Reshaping a minibinder against a cupin domain

The starting design was a 72-residue minibinder with three helices. It lay against its target, a quercetin 2,3-dioxygenase C-terminal cupin domain-containing protein from Sphingobacteriaceae, with its third helix across the target's strands and its first helix beside a loop and a short helical stretch.

Target sequence: MEEKHNNATRQRPDGARPLDAGIIPINIPKYIDQIKQEEAYGKNGKNAITVFKSEQVTITLIALKEGETIRPGSEEGEAIMSLQLIDGSLSFESMGNSIELKKGELLTLHQLLSFKAKAINDCICLLTMVK

Starting binder: VSEEEEFKIELEKYFKKQEELKKIFKEADKKGRKVSKKKRKRLAKEFLEFVKKNVPSIPGDDASFEFKFFLQ

Predicted starting complex, target first:
């Protein structure tokens, strides 16, 4: 399996980090600190970094300030997503139902379902997508 | 121009382009309309090409995620 890497930048100083390889240790606490320090977090109230990407699986770390939202755009094809709260709390709404996710909690969903998630307080999420 | 200044200029372009996209989706929401799936796909492709050419400091995977989950 060929390794895949992102380029080093001032925004992403871990430069040649592997995105897909045989074994990848992923230092989530380090990436949390990084995305909270980047200009996008201060300017937009949210930031994210992809920490793993293969043909079938993508893992993205997300930081949201209180009140900020995420919702998927339309996707072609079918995917399963997993959203885990590493820190803080998130309100998740789909099909008229509302669920609060707290630190450590995780949910899964089929992408065909429309949803909106909103940070109840400053939170950190780990989003995994499987195609 | 220093490497740090070039990076700041790239980020300004990136944020400005993101604001343009947010306005498109916000305008549609105000009118009670959804941006069509075909138009969203076109906008995504144009955004990723813009980033690839004008904002090389932003990885394409990160830009793709932001379009899908943050800008719409």
């Amino acid at each position: 399996m060929e390794e895949k890497h992102n380029n080093a930048t001032r925004q992403r100083p871990d430069g040649a980090r592997p995105l897909d390889a045989g074994i990848i240790p992923i230092n989530i606490p380090k990436y949390i600190d990084q995305i909270k320090q980047e200009e996008a977090y201060g300017k937009n109230g949210k930031n994210a970094i992809t920490v793993f990407k293969s043909e079938q699986v993508t893992i993205t770390l997300i930081a949201l300030k209180e009140g900020e939202t995420i919702r998927p755009g339309s996707e072609e094809g079918e995917a399963i997503m997993s959203l885990q709260l590493i820190d803080g709390s998130l309100s998740f709404e789909s099909m008229g139902n509302s669920i609060e996710l707290k630190k450590g909690e995780l949910l899964t969903l089929h992408q065909l379902l429309s949803f909106k998630a909103k940070a109840i307080n400053d939170c950190i999420c780990l989003l995994t997508m499987v195609k | 121009v220093s490497e740090e200044e070039e990076f700041k200029i790239e980020l300004e372009k990136y944020f400005k382009k993101q604001e343009e996209l947010k306005k498109i989706f916000k305008e549609a929401d105000k009118k009670g309309r959804k941006v069509s799936k075909k138009k969203r796909k076109r906008l995504a492709k144009e955004f990723l090409e813009f980033v690839k050419k004008n904002v090389p400091s932003i990885p394409g995977d990160d830009a793709s995620f932001e379009f899908k989950f943050f800008l719409q």

All the structures and effects on binding described here are a model's predictions, presumably reasonable but never measured.

On the third helix, binder F65, F69 and F70 covered a largely hydrophobic surface that included target A48, I62, L127 and M129, while binder D61 and D62 paired with target K53 and R12. On the first helix, binder F7 lay against target R10 and Q11, and binder F15 against target E39, A40 and K43. Each round made one or two swaps in the binder and was compared with the reference, the best design up to that point.

Round one tried F7L, which was expected to help. The leucine rested on target R10 and Q11, as the phenylalanine had. Nearby, binder E6 and E10 gained salt bridges to target R10 and binder L11 reached target Q11, although binder K68 lost its bridge to target E75. The smaller side chain may have let the first helix settle more comfortably against this loop. F7L entered the reference.

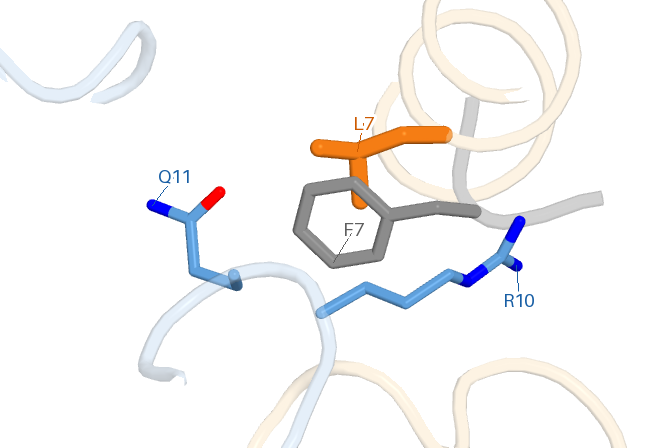
F7L beside target R10 and Q11, with the old side chain gray, the new one orange and target residues blue, as in all the close-ups. The close-ups each come from a single predicted structure, whose polar contacts are dashed; the text follows the consensus of the predictions, so the two can differ.

In round two, P59E was expected to hurt. The proline, in the loop before the third helix, had leaned on target T9 and R12. With glutamate there, the model could not place the binder reliably, so no new contacts could be read. The reference kept its proline.

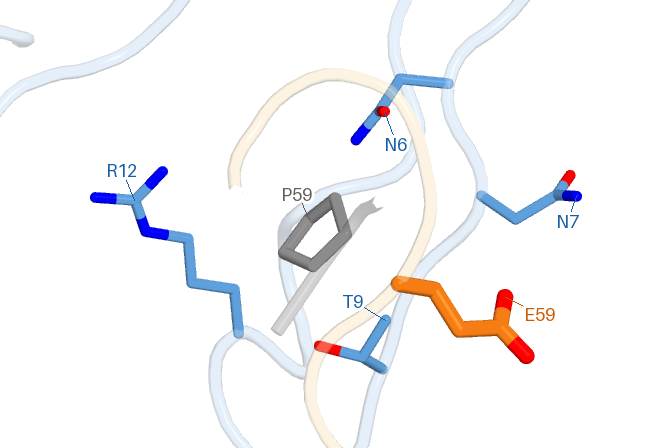
P59E with target N6, N7, T9 and R12.

Round three combined L7F and D61G, and the prediction was that they would hurt. Phenylalanine again touched target R10 and Q11, but the bridges from binder E6 and E10 to that arginine disappeared, undoing a gain of the first round. Glycine gave up the aspartate's salt bridge to target K53 and only grazed target T50. A new bridge from binder K37 to target E76 did not compensate. Since the return to phenylalanine was already unfavorable, the glycine's share was unclear. Neither swap was kept.

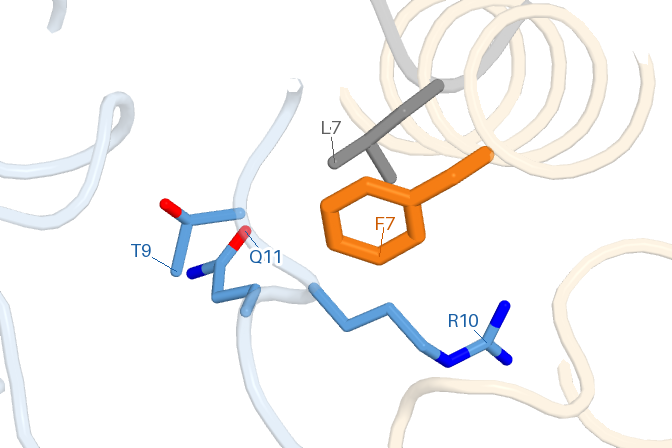
L7F with target T9, R10 and Q11.

Q18N and F69L, in round four, were expected to hurt badly. Binder Q18 had only brushed target N44, whereas F69 had packed against target P72, F115, L127 and M129 and made a backbone hydrogen bond with target R71. The variant had no dependable placement. A leucine too small for that hydrophobic patch seemed the likelier cause, though the swaps were not separated. Both were dropped.

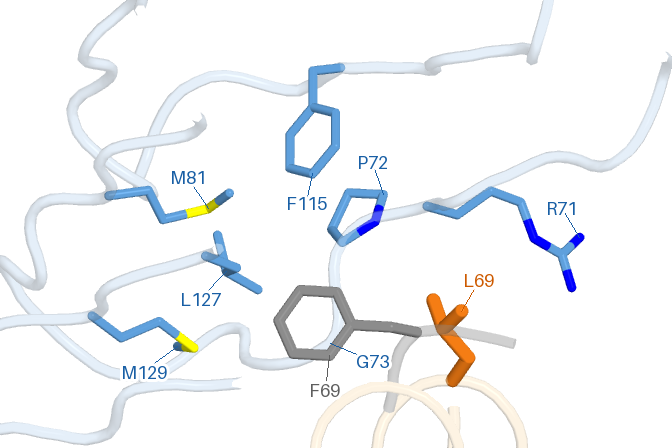
F69L among target R71, P72, G73, M81, F115, L127 and M129.

Round five paired E6L with P59E, a combination expected to help. Leucine at binder position 6 traded a salt bridge with target R10 for packing against it, and binder E3 took up a bridge to that arginine. E59 now hydrogen bonded to target N6 and formed salt bridges with target R12 and R17, a natural fit for an acid beside a basic loop. Binder D62 also gained a hydrogen bond to target T50.

The same glutamate had been unfavorable alone, so its value apparently depended on the change at position 6, for reasons the contacts did not reveal. Both swaps were carried forward.

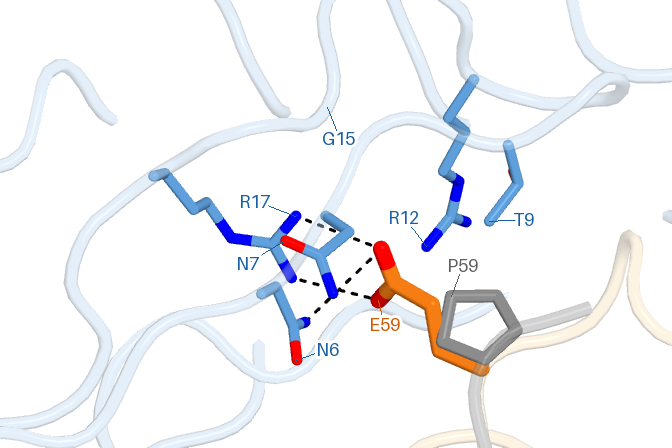
P59E with target N6, N7, T9, R12, G15 and R17.

The swap in round six was F15Y, and it was expected to hurt. On the first helix, the phenylalanine had lain across target E39, A40, K43 and N44. Tyrosine held on to only A40 and K43, and binder L11 lost its contact with target E39 as well. The added hydroxyl perhaps pushed the ring out of its seat. F15 stayed.

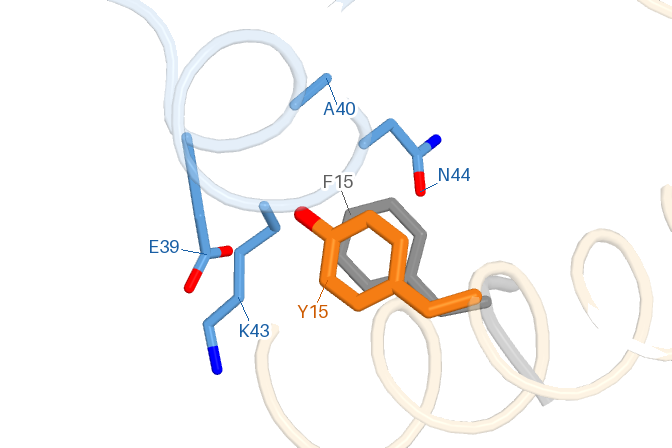
F15Y against target E39, A40, K43 and N44.

Round seven brought L6F and F69R, predicted to hurt severely. The model found no convincing arrangement for the complex. Binder L6 had rested on target R10, and F69 had occupied the patch around target F115, L127 and M129. Putting a charge among those nonpolar side chains would probably be costly, but the bulkier residue at position 6 could have contributed too. The reference was unchanged.

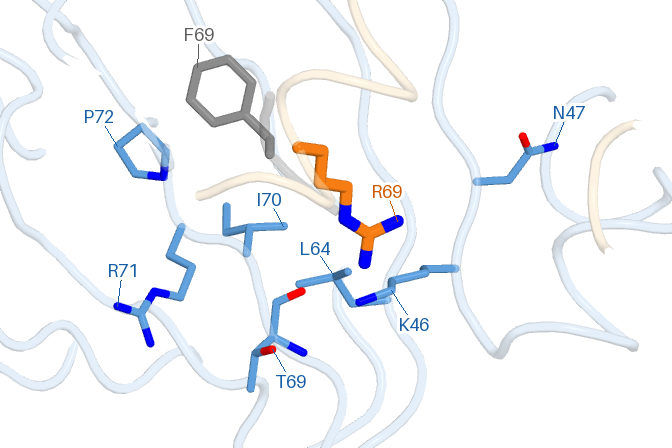
F69R, laid onto the earlier design's pose, with target K46, N47, L64, T69, I70, R71 and P72.

For round eight, P56L and F70L were expected to hurt a great deal. Binder P56, in the loop, had scarcely met target T9, while F70 on the third helix had spread over target K46, N47, A48, I62 and I70. No trustworthy pose emerged. Leucine may have been unable to cover what the ring covered, or losing the proline may have loosened the loop. The pair was set aside.

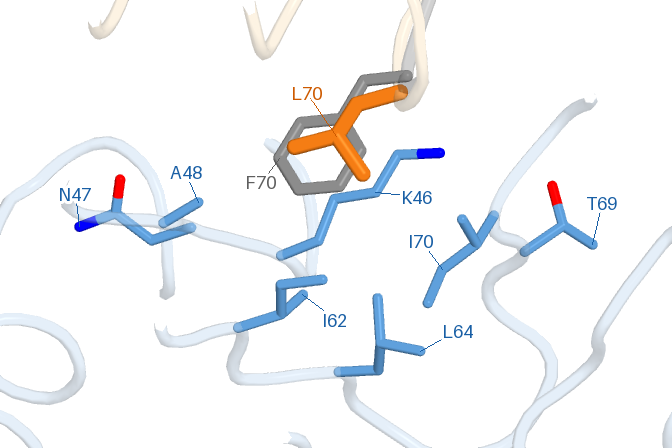
F70L among target K46, N47, A48, I62, L64, T69 and I70.

Round nine tested L6Y with L11I, and these were expected to hurt. Tyrosine still packed against target R10, as leucine had. Isoleucine, however, made only glancing contact with target Q11 and E39, where binder L11 had rested on E39. Isoleucine branches closer to the backbone, which might have shortened its useful reach, although the tyrosine could not be ruled out as a cause. Both leucines remained.

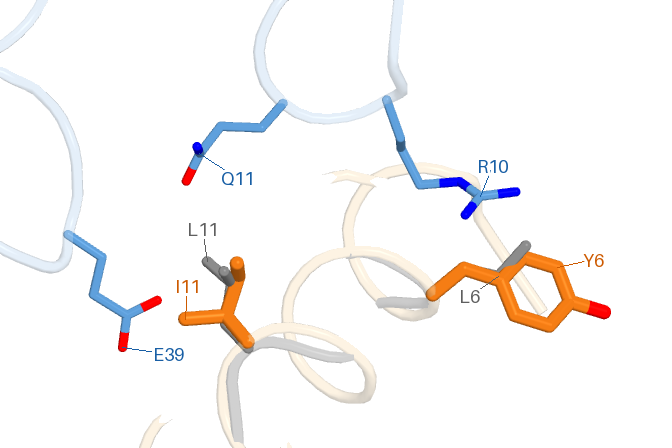
L11I and L6Y with target R10, Q11 and E39.

E59N came in round ten and was likely, by the model's account, to hurt. The shorter, neutral asparagine lost the hydrogen bond to target N6 and the bridges to target R12 and R17, and merely skimmed target N6, N7 and T9. Elsewhere, binder K37 gained a bridge to target E76, while binder F69 slipped off target F115. This suggested that the glutamate's charge and length mattered in this background, and E59 was retained.

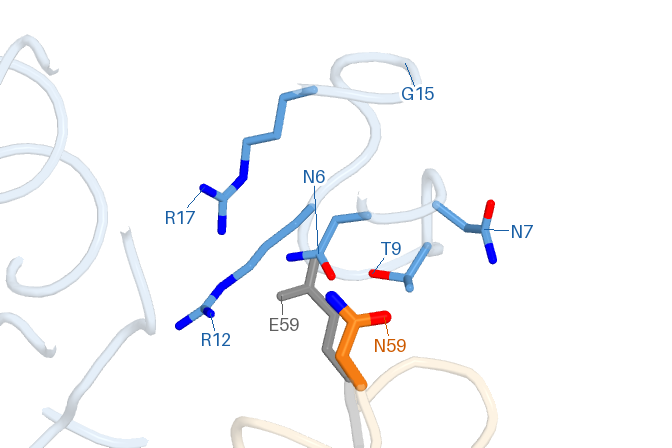
E59N with target N6, N7, T9, R12, G15 and R17.

In round eleven, F15E and F65S were expected to hurt heavily. Binder F15 had covered the target's helical stretch from E39 to N44, and F65 had sat on target A48, T60, I62 and L127. With both rings replaced by polar groups, the binder could not be positioned with confidence. Either loss of hydrophobic packing might have been enough, and neither swap survived.

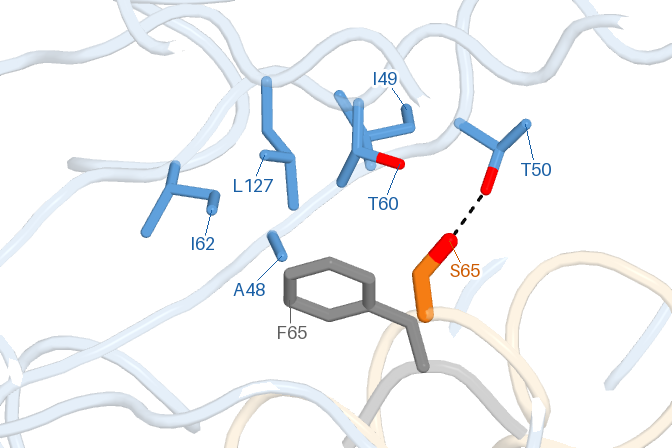
F65S with target A48, I49, T50, T60, I62 and L127.

Round twelve introduced K37P and D62R, which were also expected to hurt greatly. Binder K37 had no lasting contact with the target, but D62 had bridged to target R12 and hydrogen bonded to both the backbone and side chain of target T50. The variant's placement was uncertain. Arginine would set a positive charge beside target R12, and proline could disturb the second helix, so each offered a plausible explanation. Both were discarded.

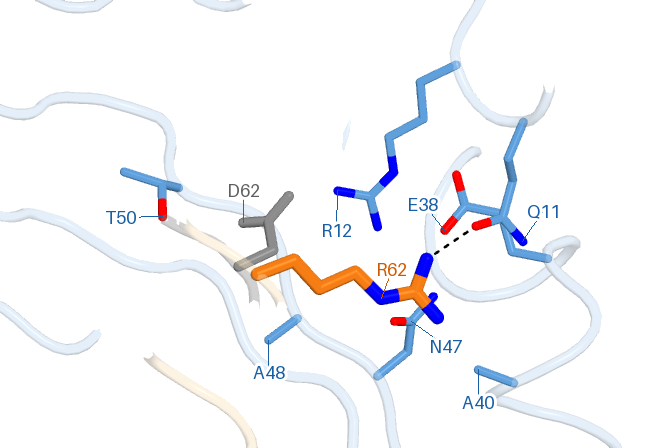
D62R with target Q11, R12, E38, A40, N47, A48 and T50.

On its own in round thirteen, F15V was expected to hurt substantially. Valine reached only target K43, abandoning target E39, A40 and N44. Taken with the tyrosine result, this implied that being hydrophobic or aromatic was not sufficient here, and that the site suited the particular size and unadorned ring of phenylalanine. The reference kept F15.

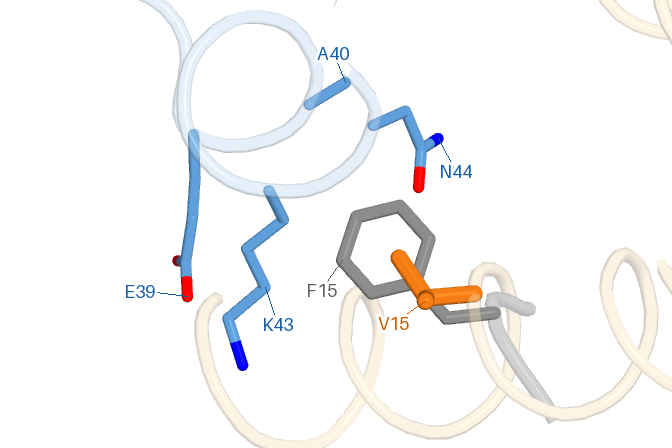
F15V against target E39, A40, K43 and N44.

Round fourteen joined R40E to Q72H, and the model expected them to help. On the second helix, the arginine had simply leaned on target S74. Glutamate packed against target G73 and S74 and hydrogen bonded to the serine's backbone and side chain, both of which can donate to a carboxylate. At the binder's end, histidine added contact with target P72 to the glutamine's contact with G73. Binder K37 also reached target S74, while binder Q18 lost a hydrogen bond to target N44. The swaps shared the credit and entered the reference together.

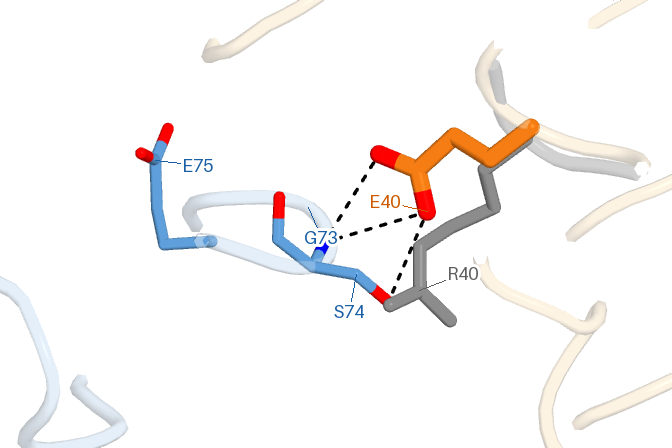
R40E beside target G73, S74 and E75.

With S64E, round fifteen made a change expected to help. The serine, on the third helix, had made no consistent contact with the target. The longer glutamate formed a salt bridge with target K53, already the partner of binder D61, and disturbed no other contact. That added pairing probably explained the gain, and E64 was carried forward.

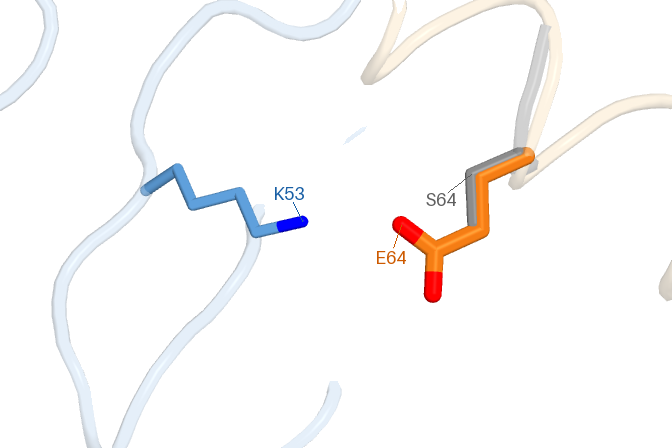
S64E with target K53.

Round sixteen combined E59N and H72N, expected to hurt markedly. Asparagine at binder position 59 kept a hydrogen bond to target N6 but lost the bridge to target R17. At position 72, asparagine only grazed target R71, P72 and G73, where the histidine ring had packed. Contact with target I70 passed from binder F69 to F70. E59N had hurt the prediction less when tried alone, hinting that the histidine mattered too, though the background had since changed. Neither swap was adopted.

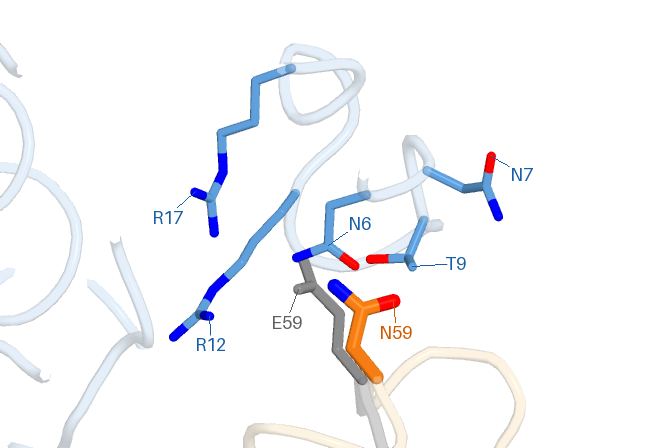
E59N with target N6, N7, T9, R12 and R17.

The best design overall was therefore the reference from round fifteen, carrying E6L, F7L, R40E, P59E, S64E and Q72H. It was predicted to bind far better than the starting design, with a confidently modelled interface.

Final binder: VSEEELLKIELEKYFKKQEELKKIFKEADKKGRKVSKKKEKRLAKEFLEFVKKNVPSIEGDDAEFEFKFFLH

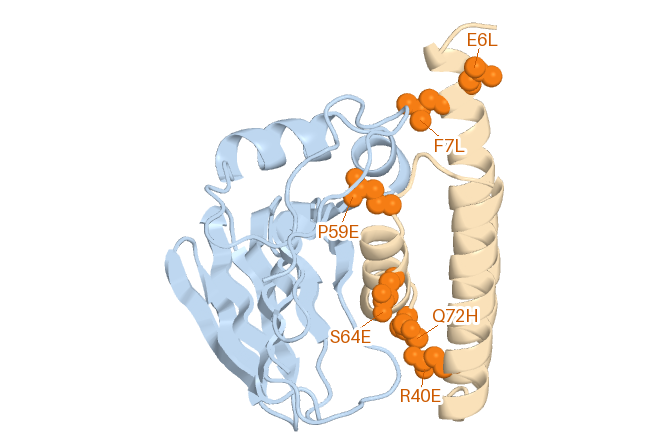
The whole final complex, with the target pale blue, the binder pale orange and side chains that differ from the start shown as orange spheres.

For this target, the predictions favored a hydrophobic center bordered by acids. Binder F65, F69 and F70 covered the strands and adjoining loops, though each was only ever replaced alongside another swap. Binder F15 was best left as phenylalanine against the target's helical stretch, and leucines at binder positions 6, 7 and 11 suited target R10, Q11 and E39.

Around that center, the predictions favored binder E3 and E10 facing target R10, D62 facing target R12 and T50, D61 and E64 facing target K53, and E59 facing target R17, provided it came with L6. Binder E40 and H72 together suited the target loop from R71 to S74. What they discouraged was shrinking the phenylalanines or making them polar, restoring a ring at position 7, and removing or reversing negative charge opposite the target's arginines and K53.